# Side-chain replacements in a minibinder against thioredoxin

The target was a thioredoxin from Bacillota: MAAIKITKHNFDQEVLNSKEPVLLDFWASWCGPCRMVAPTVEEIADEMEGTAKVGKINIDEESELASKFRIMSIPTLMVVKDGKVSATSVGVKPKKEILRMLEI

The starting binder had 83 residues: GPEEDLEEMKKVFAKMLESLPEDVPEEVREFIRAKAKGEKLPLPFVNVPEAYKEVVEKNPELFDKYQNELQEIYERYLERKNQ

A model of the two together, with the target as the first chain:
């Protein structure tokens, strides 16, 4: 399953009310480092289907969500478990470190 | 330490400024010049003007290397700040 596009309209359903942990990737199209981490995020989305959900938030389209989570730098990877932020990591990270954030 | 990381960021922005094509809007040049002087650092990508976003999207190969370098420096700054 590919990463889900998260917007203000589906955030509650896909993230807050998810029974699985959710990995969020905050990104923008002009962001070089975001392009570096994107393939790893998609690999995780495919591999963790049924175990964890992966969502992408475009900060240019979703400024209110970015502000709500106080996103000050991109890429930012964030894990939400049971409707609460459990981990946040700024920057490009190797796949193993991102999987460690999910700690399933 | 963190002061050295900030100076390194300034140098990267200065190199970026020198590399800009002549047709880049003055607003973008002014944004990069301000960063090279330390404005709003250590946050390299805060207050990014729309014109900067457009220029980067049209020429990602030029800008990606500088953005990646800045991100690496910022990550080191955050790690040293949290120690």
């Amino acid at each position: 399953m590919a990463a889900i596009k998260i917007t203000k309209h589906n955030f509650d359903q896909e993230v807050l009310n998810s029974k699985e942990p959710v990995l969020l990737d905050f990104w923008a199209s002009w962001c070089g480092p975001c392009r570096m981490v994107a393939p790893t995020v998609e690999e995780i989305a495919d591999e963790m289907e049924g175990t964890a959900k992966v969502g992408k938030i475009n900060i240019d389209e979703e400024s209110e969500l970015a502000s709500k989570f106080r996103i000050m730098s991109i890429p930012t990877l964030m894990v939400v478990k049971d409707g609460k932020v459990s981990a946040t990591s700024v920057g490009v990270k190797p796949k193993k470190e991102i999987l460690r954030m999910l700690e399933i | 330490g963190p002061e050295e990381d900030l100076e390194e960021m300034k140098k990267v922005f200065a190199k970026m400024l020198e590399s800009l094509p002549e047709d880049v809007p003055e607003e973008v040049r002014e944004f990069i010049r301000a960063k090279a002087k330390g404005e709003k650092l250590p946050l390299p990508f805060v207050n990014v003007p729309e014109a900067y976003k457009e220029v980067v999207e049209k020429n990602p190969e030029l800008f990606d290397k500088y953005q990646n370098e800045l991100q690496e420096i910022y990550e080191r700054y955050l790690e040293r700040k949290n120690q």

The site centered on the target's Trp30 and Pro33, within thioredoxin's well-known redox motif, and extended to its Met72–Pro75 loop and Val90–Lys93 segment. The binder surrounded target Trp30 with Phe45 and Val48 from a loop and Lys53, Val56 and Glu57 from helix 3, while helix 4 lay across the target's Pro33, Met36, Val90 and Gly91. Salt bridges joined binder Lys53 to target Asp60 and binder Asp64 to target Arg35.

All structures and outcomes here came from prediction, and no affinity was measured. Each mutant was compared with the parent sequence, meaning the best design up to that point.

## Methionine in place of Gln71

The binder's Gln71, in helix 4, rested against the target's Pro33 and Gly91. With methionine there, the modelled interaction got stronger, and the mutant became the parent sequence. Met71 touched the same residues, and binder Gln67 gained a contact with target Pro33. A nonpolar side chain probably suited the proline ring better than an amide did.

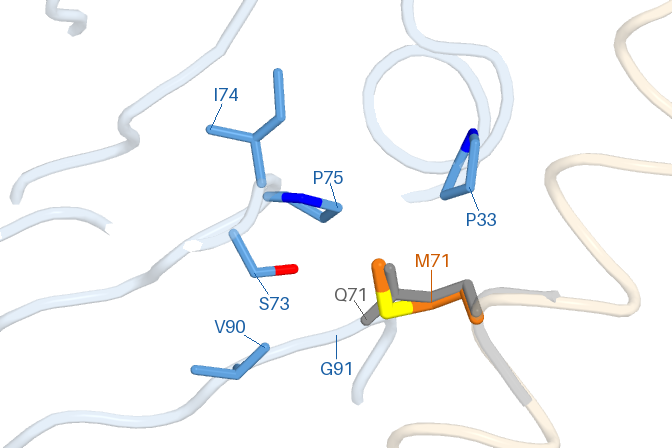
Binder Gln71 (gray) and its methionine replacement (orange), with target residues in blue, including Pro33 and Gly91. The close-ups each come from a single predicted structure, whose polar contacts are dashed; the text goes by what most predictions agree on, which may be fewer bonds.

## Glutamine in place of Glu75

Glutamine replaced binder Glu75, which touched target Gly91, hydrogen-bonded to the Val92 backbone and formed a salt bridge with Lys93. The change was computed to be favorable and was kept. Gln75 lost the salt bridge but retained the other contacts and added packing against Val92, while binder Tyr74 lost touch with target Ser73. A neutral amide may have been easier to bury here than a charge.

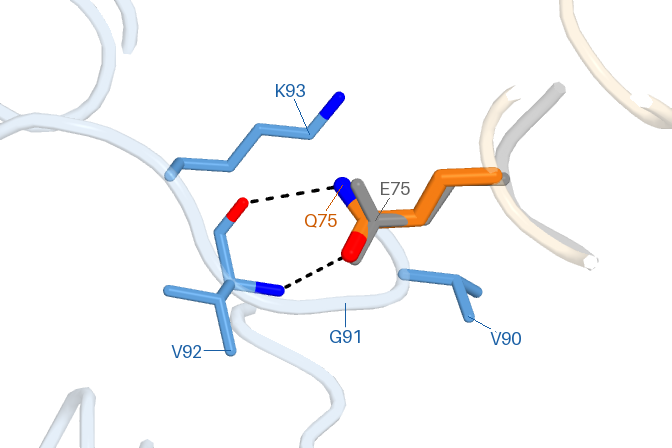
Glutamine in place of Glu75, beside target Gly91, Val92 and Lys93.

## Isoleucine in place of Val46

Val46, a binder loop residue with no consistent target contact, was lengthened to isoleucine. The modelled interaction stayed about the same, so valine remained. Ile46 reached the target's Ile59 and Met72, but the extra contacts brought no evident benefit.

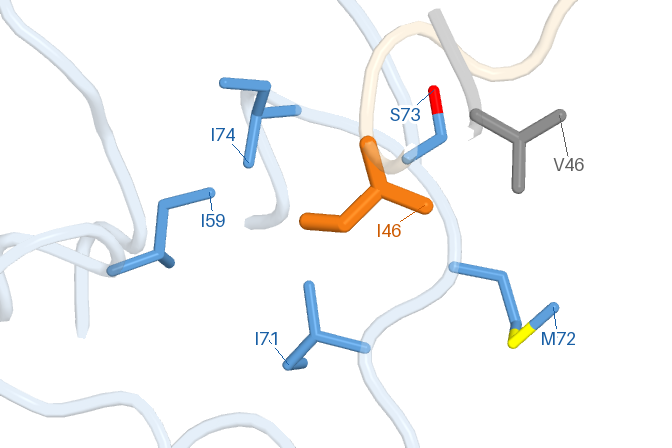
Isoleucine in place of Val46, near target Ile59 and Met72.

## Proline in place of Val48

In the same loop, proline replaced Val48, which leaned on target Trp30. The modelled interaction got weaker, and the mutant was dropped. Pro48 still touched Trp30, so the contacts did not explain the loss; proline's restricted backbone may have strained the loop.

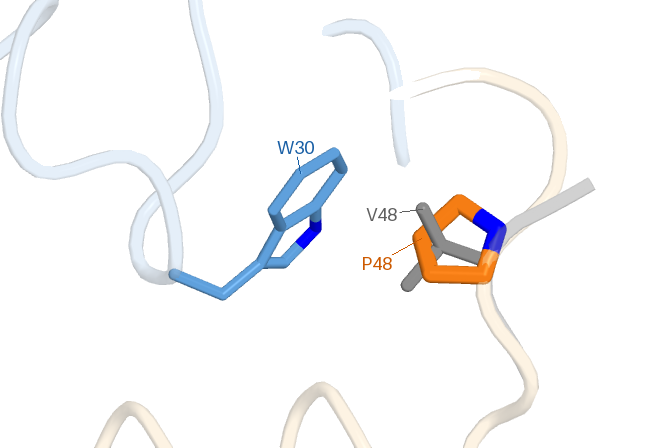
Proline in place of Val48, with target Trp30.

## Glutamate in place of Pro42

Glutamate was introduced at the binder's Pro42, a loop position without a steady partner on the target. Predicted binding was essentially unchanged, and the parent sequence stood. Glu42 found no partner either, which probably explains why the new charge mattered little.

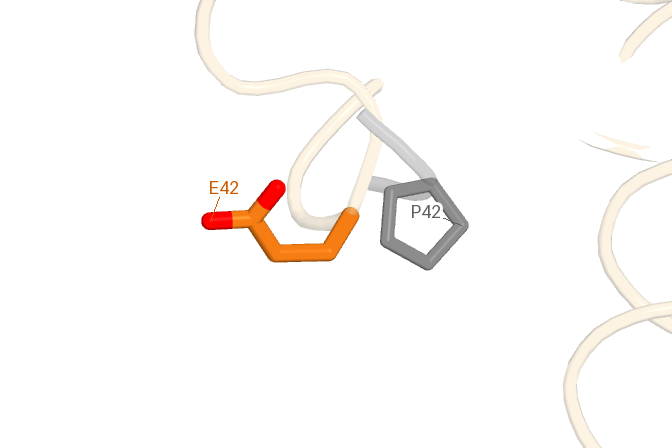
Glutamate in place of Pro42, with no target residue near enough to draw.

## Serine in place of Asn68

Asn68, in binder helix 4, lay against target Met36. Shortening it to serine was computed to be unfavorable, and asparagine stayed. Ser68 only grazed the target's Pro33 and Met36, although binder Tyr74 regained contact with target Ser73. Serine was probably too small to fill the space.

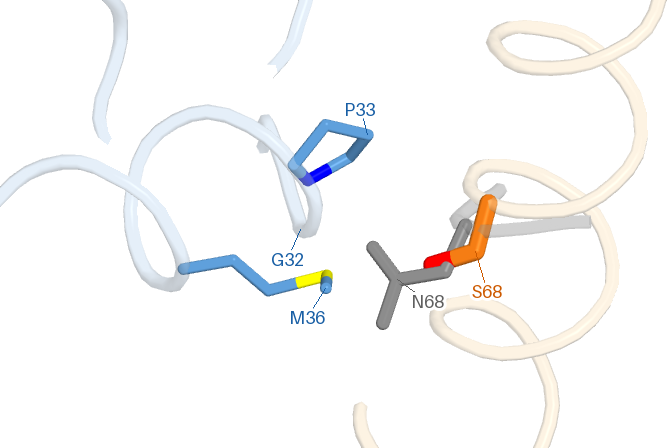
Serine in place of Asn68, near target Gly32, Pro33 and Met36.

## Histidine in place of Lys53

Histidine replaced binder Lys53, which packed against the target's Trp30 and Asp60 and formed a salt bridge with the latter. The modelled interaction got much weaker, and the replacement was discarded. The binder could no longer be placed reliably, leaving its contacts unknown. Shorter and mostly uncharged, histidine presumably could not sustain the salt bridge.

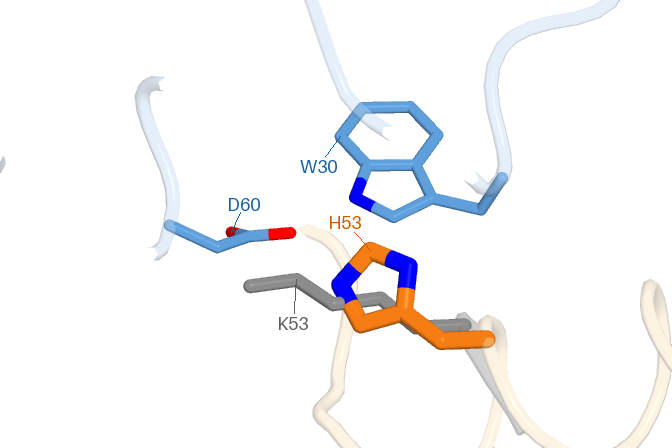
Histidine in place of Lys53, laid onto the parent's pose beside target Trp30 and Asp60.

## Phenylalanine in place of Pro44

The binder's loop residue Pro44, which made no lasting contact with the target, was changed to phenylalanine. This strengthened the modelled interaction and was carried forward. Phe44 made no lasting contact either, but binder Phe45 now reached target Pro33, and binder Tyr74 met target Ser73. The benefit was probably indirect, perhaps from a loop that settled differently without the proline.

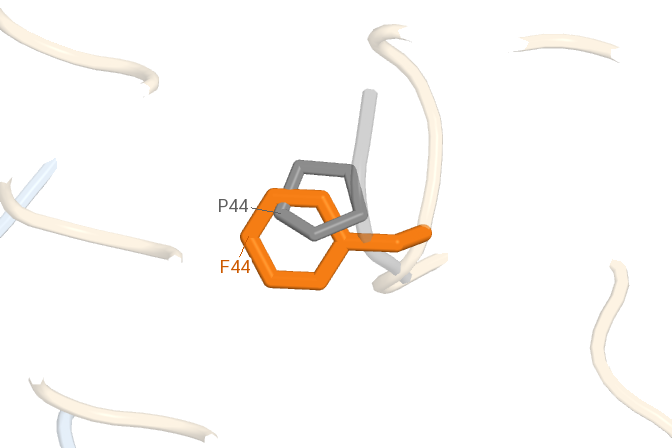
Phenylalanine in place of Pro44, with no target residue close enough to show.

## Isoleucine in place of Val48

Isoleucine added one carbon to binder Val48, a neighbor of target Trp30. The replacement was computed to be neutral and was not adopted. Ile48 kept the Trp30 contact, while binder Glu57 stopped packing against target Ser29. Unlike proline, isoleucine shares valine's branching and backbone preferences, which may explain the tolerance.

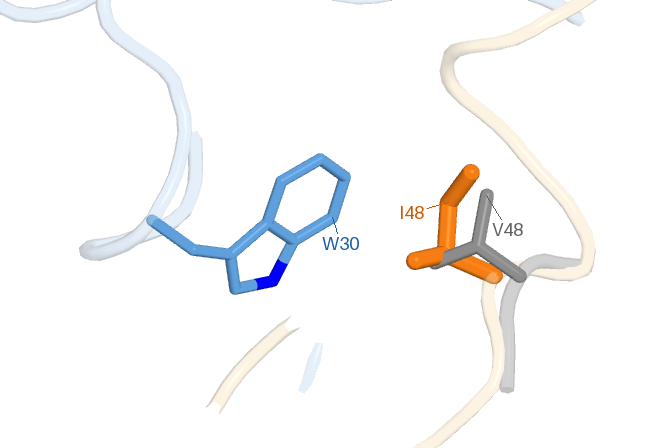
Isoleucine in place of Val48, next to target Trp30.

## Tyrosine in place of Lys53

Binder Lys53, lying along target Trp30 and paired with Asp60, was exchanged for tyrosine. The result was computed to be strongly unfavorable, so lysine was retained. No trustworthy arrangement of the complex emerged. A bulky, neutral ring apparently could not stand in for a flexible chain ending in a positive charge.

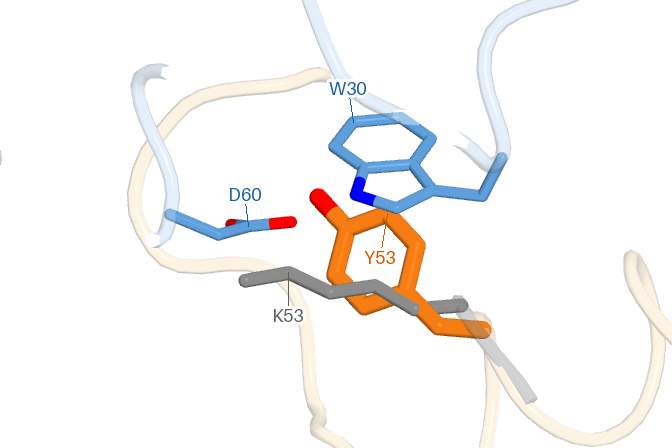
Tyrosine in place of Lys53, superimposed on the parent's pose with target Trp30 and Asp60.

## Methionine in place of Asn68

Methionine replaced binder Asn68, which in this parent sequence only brushed the target's Gly32, Pro33 and Met36. The modelled interaction got stronger, and the replacement was kept. Met68 packed against target Pro33, Met36 and Val92. Together with the serine result, this suggested a hydrophobic patch that a long, nonpolar side chain could cover better than a short, polar one.

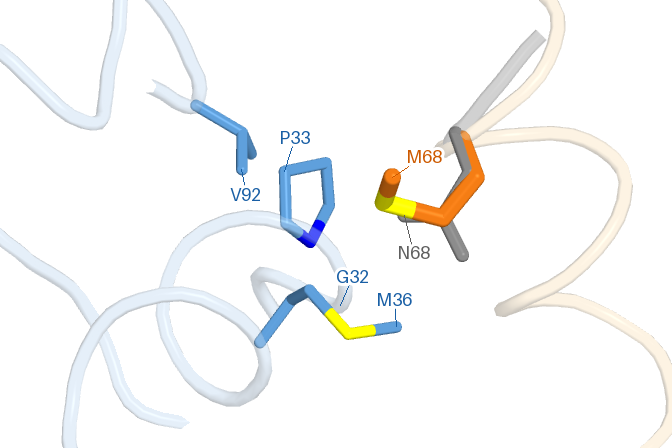
Methionine in place of Asn68, with target Pro33, Met36 and Val92.

## Methionine in place of Lys53

Methionine was next placed at binder position 53, where lysine touched target Trp30 and formed the salt bridge to Asp60. Predicted binding fell sharply, and the mutant was set aside. The binder adopted a different pose, with Met53 against the target's Met72, Ser73 and Val90. Methionine resembles lysine in shape, so the missing positive charge was the likeliest cause, as with histidine and tyrosine.

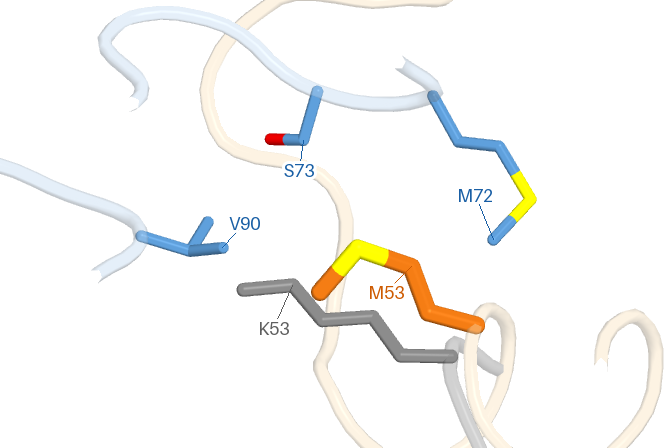
Methionine in place of Lys53, with the parent binder laid onto the new pose near target Met72, Ser73 and Val90.

## Asparagine in place of Tyr74

Tyr74 of binder helix 4 lay against the target's Ser73 and Val90. Asparagine there made the modelled interaction much weaker and was not kept. Asn74 hydrogen-bonded to Ser73 but no longer reached Val90. Binder Met71 gained target Val92, whereas binder Phe45, Val56 and Gln75 lost their packing against target Pro33, Trp30 and Gly91, respectively. The large ring may have helped seat the whole interface.

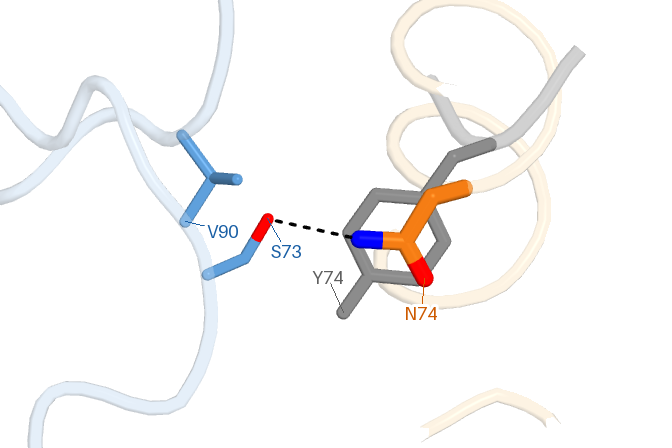
Asparagine in place of Tyr74, beside target Ser73 and Val90.

## Lysine in place of Phe45

Lysine replaced the binder's Phe45, which nestled among target Trp30, Cys31, Pro33 and Ile74. This was computed to be highly unfavorable, and phenylalanine stayed. Lys45 merely skimmed target Trp30, Met72 and Ser73. Binder Leu43 and Val46 stopped packing against target Met72, although Val46 gained a backbone hydrogen bond to it and a contact with target Ile59. The largely nonpolar hollow probably accommodated a charge poorly.

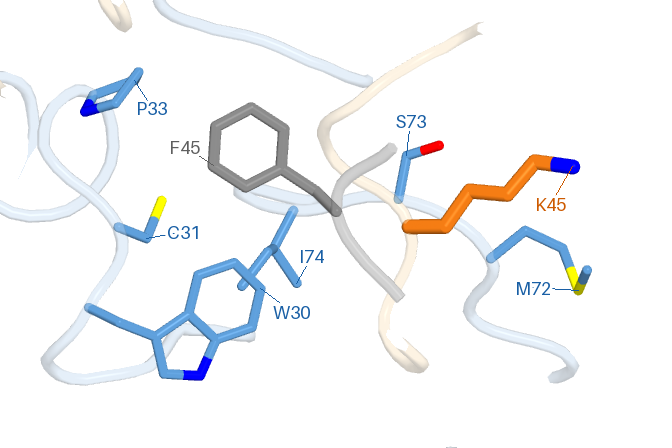
Lysine in place of Phe45, with target residues including Trp30, Pro33, Met72 and Ile74.

## Isoleucine in place of Val56

Val56, which touched target Trp30 from binder helix 3, was enlarged to isoleucine. Modelled binding hardly moved, and the parent sequence was retained. Ile56 made only glancing contact with Trp30, and binder Phe45 traded target Trp30 and Cys31 for Ser73. The extra bulk seemed to rearrange the packing without improving it.

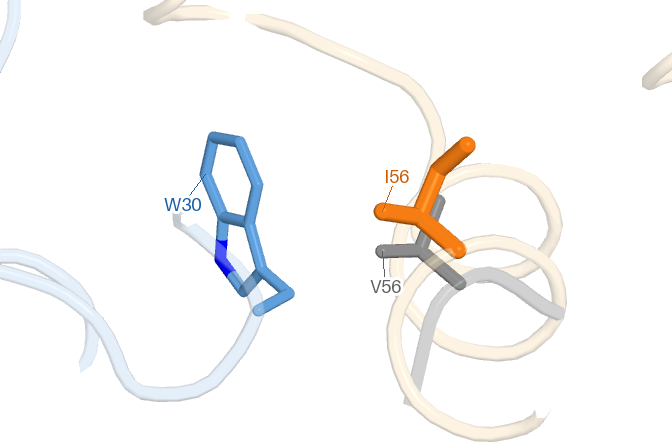
Isoleucine in place of Val56, alongside target Trp30.

## Isoleucine in place of Phe45

Isoleucine took the place of binder Phe45, whose ring contacted the target's Trp30, Cys31, Pro33 and Ile74. The modelled interaction weakened, and the mutant went no further. Ile45 kept Trp30 and Ile74 and added target Ser73, but lost Cys31 and Pro33. The loss was smaller than with lysine, suggesting that hydrophobicity helped but that the ring's size and shape also counted.

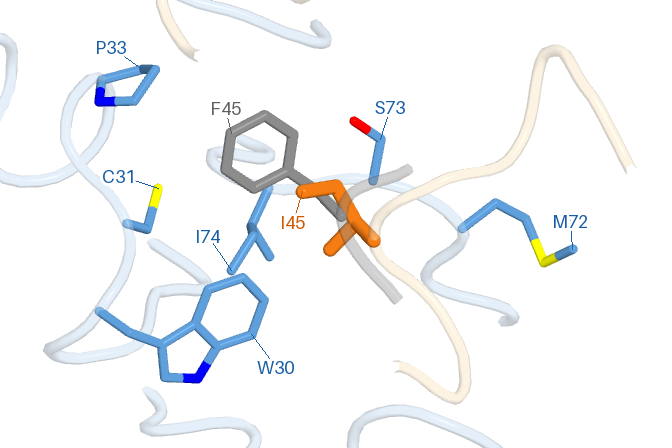
Isoleucine in place of Phe45, among target Trp30, Cys31, Pro33, Ser73 and Ile74.

## Glutamate in place of Gln67

Glutamate replaced binder Gln67, which hydrogen-bonded to the target backbone at Trp30 and Gly32 and touched Pro33. No clear difference was computed, so glutamine remained. Glu67 kept Gly32 and Pro33 but lost the Trp30 bond, probably because a carboxylate has no hydrogen to donate. Binder Phe45 lost target Trp30 and Cys31 yet gained a backbone hydrogen bond with target Ile74, which may have compensated.

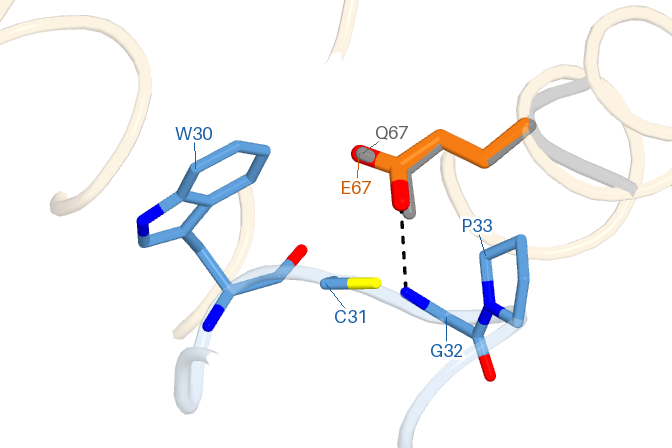
Glutamate in place of Gln67, near target Trp30, Gly32 and Pro33.

## The final design and what the target favors

The best design carried phenylalanine in place of Pro44, methionine in place of both Asn68 and Gln71, and glutamine in place of Glu75. Its interface was predicted with confidence, and its modelled interaction was far stronger than that of the starting binder.

Its sequence was: GPEEDLEEMKKVFAKMLESLPEDVPEEVREFIRAKAKGEKLPLFFVNVPEAYKEVVEKNPELFDKYQMELMEIYQRYLERKNQ

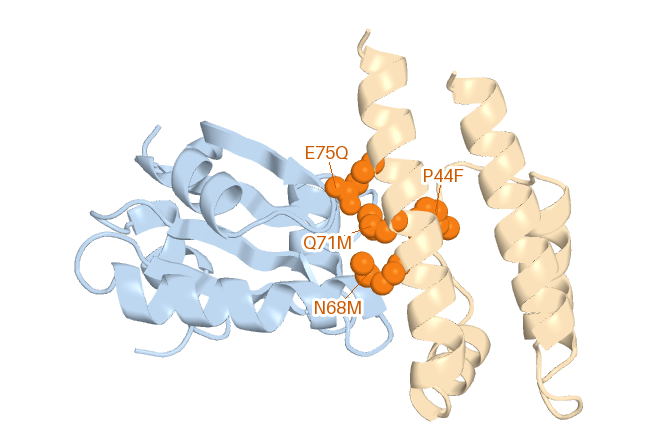
The final complex, with the target pale blue, the binder pale orange and the side chains that differ from the start as orange spheres.

The predictions favored three anchors on the binder: a positively charged Lys53 to lie along target Trp30 and pair with Asp60, an aromatic Phe45 among target Trp30, Cys31, Pro33 and Ile74, and a large Tyr74 against target Ser73 and Val90. Along helix 4, they preferred long, nonpolar side chains at binder positions 68 and 71, around target Pro33, and a neutral amide at 75 that kept its hydrogen bond to the target's Val92 backbone. Phenylalanine at binder position 44 appeared to help indirectly.

Isoleucine at binder positions 46, 48 or 56 and glutamate at 42 or 67 were tolerated without predicted gain. The changes to avoid, by these predictions, were removing the charge at 53, replacing the rings at 45 or 74 with smaller or charged side chains, shortening residue 68 and placing proline at 48.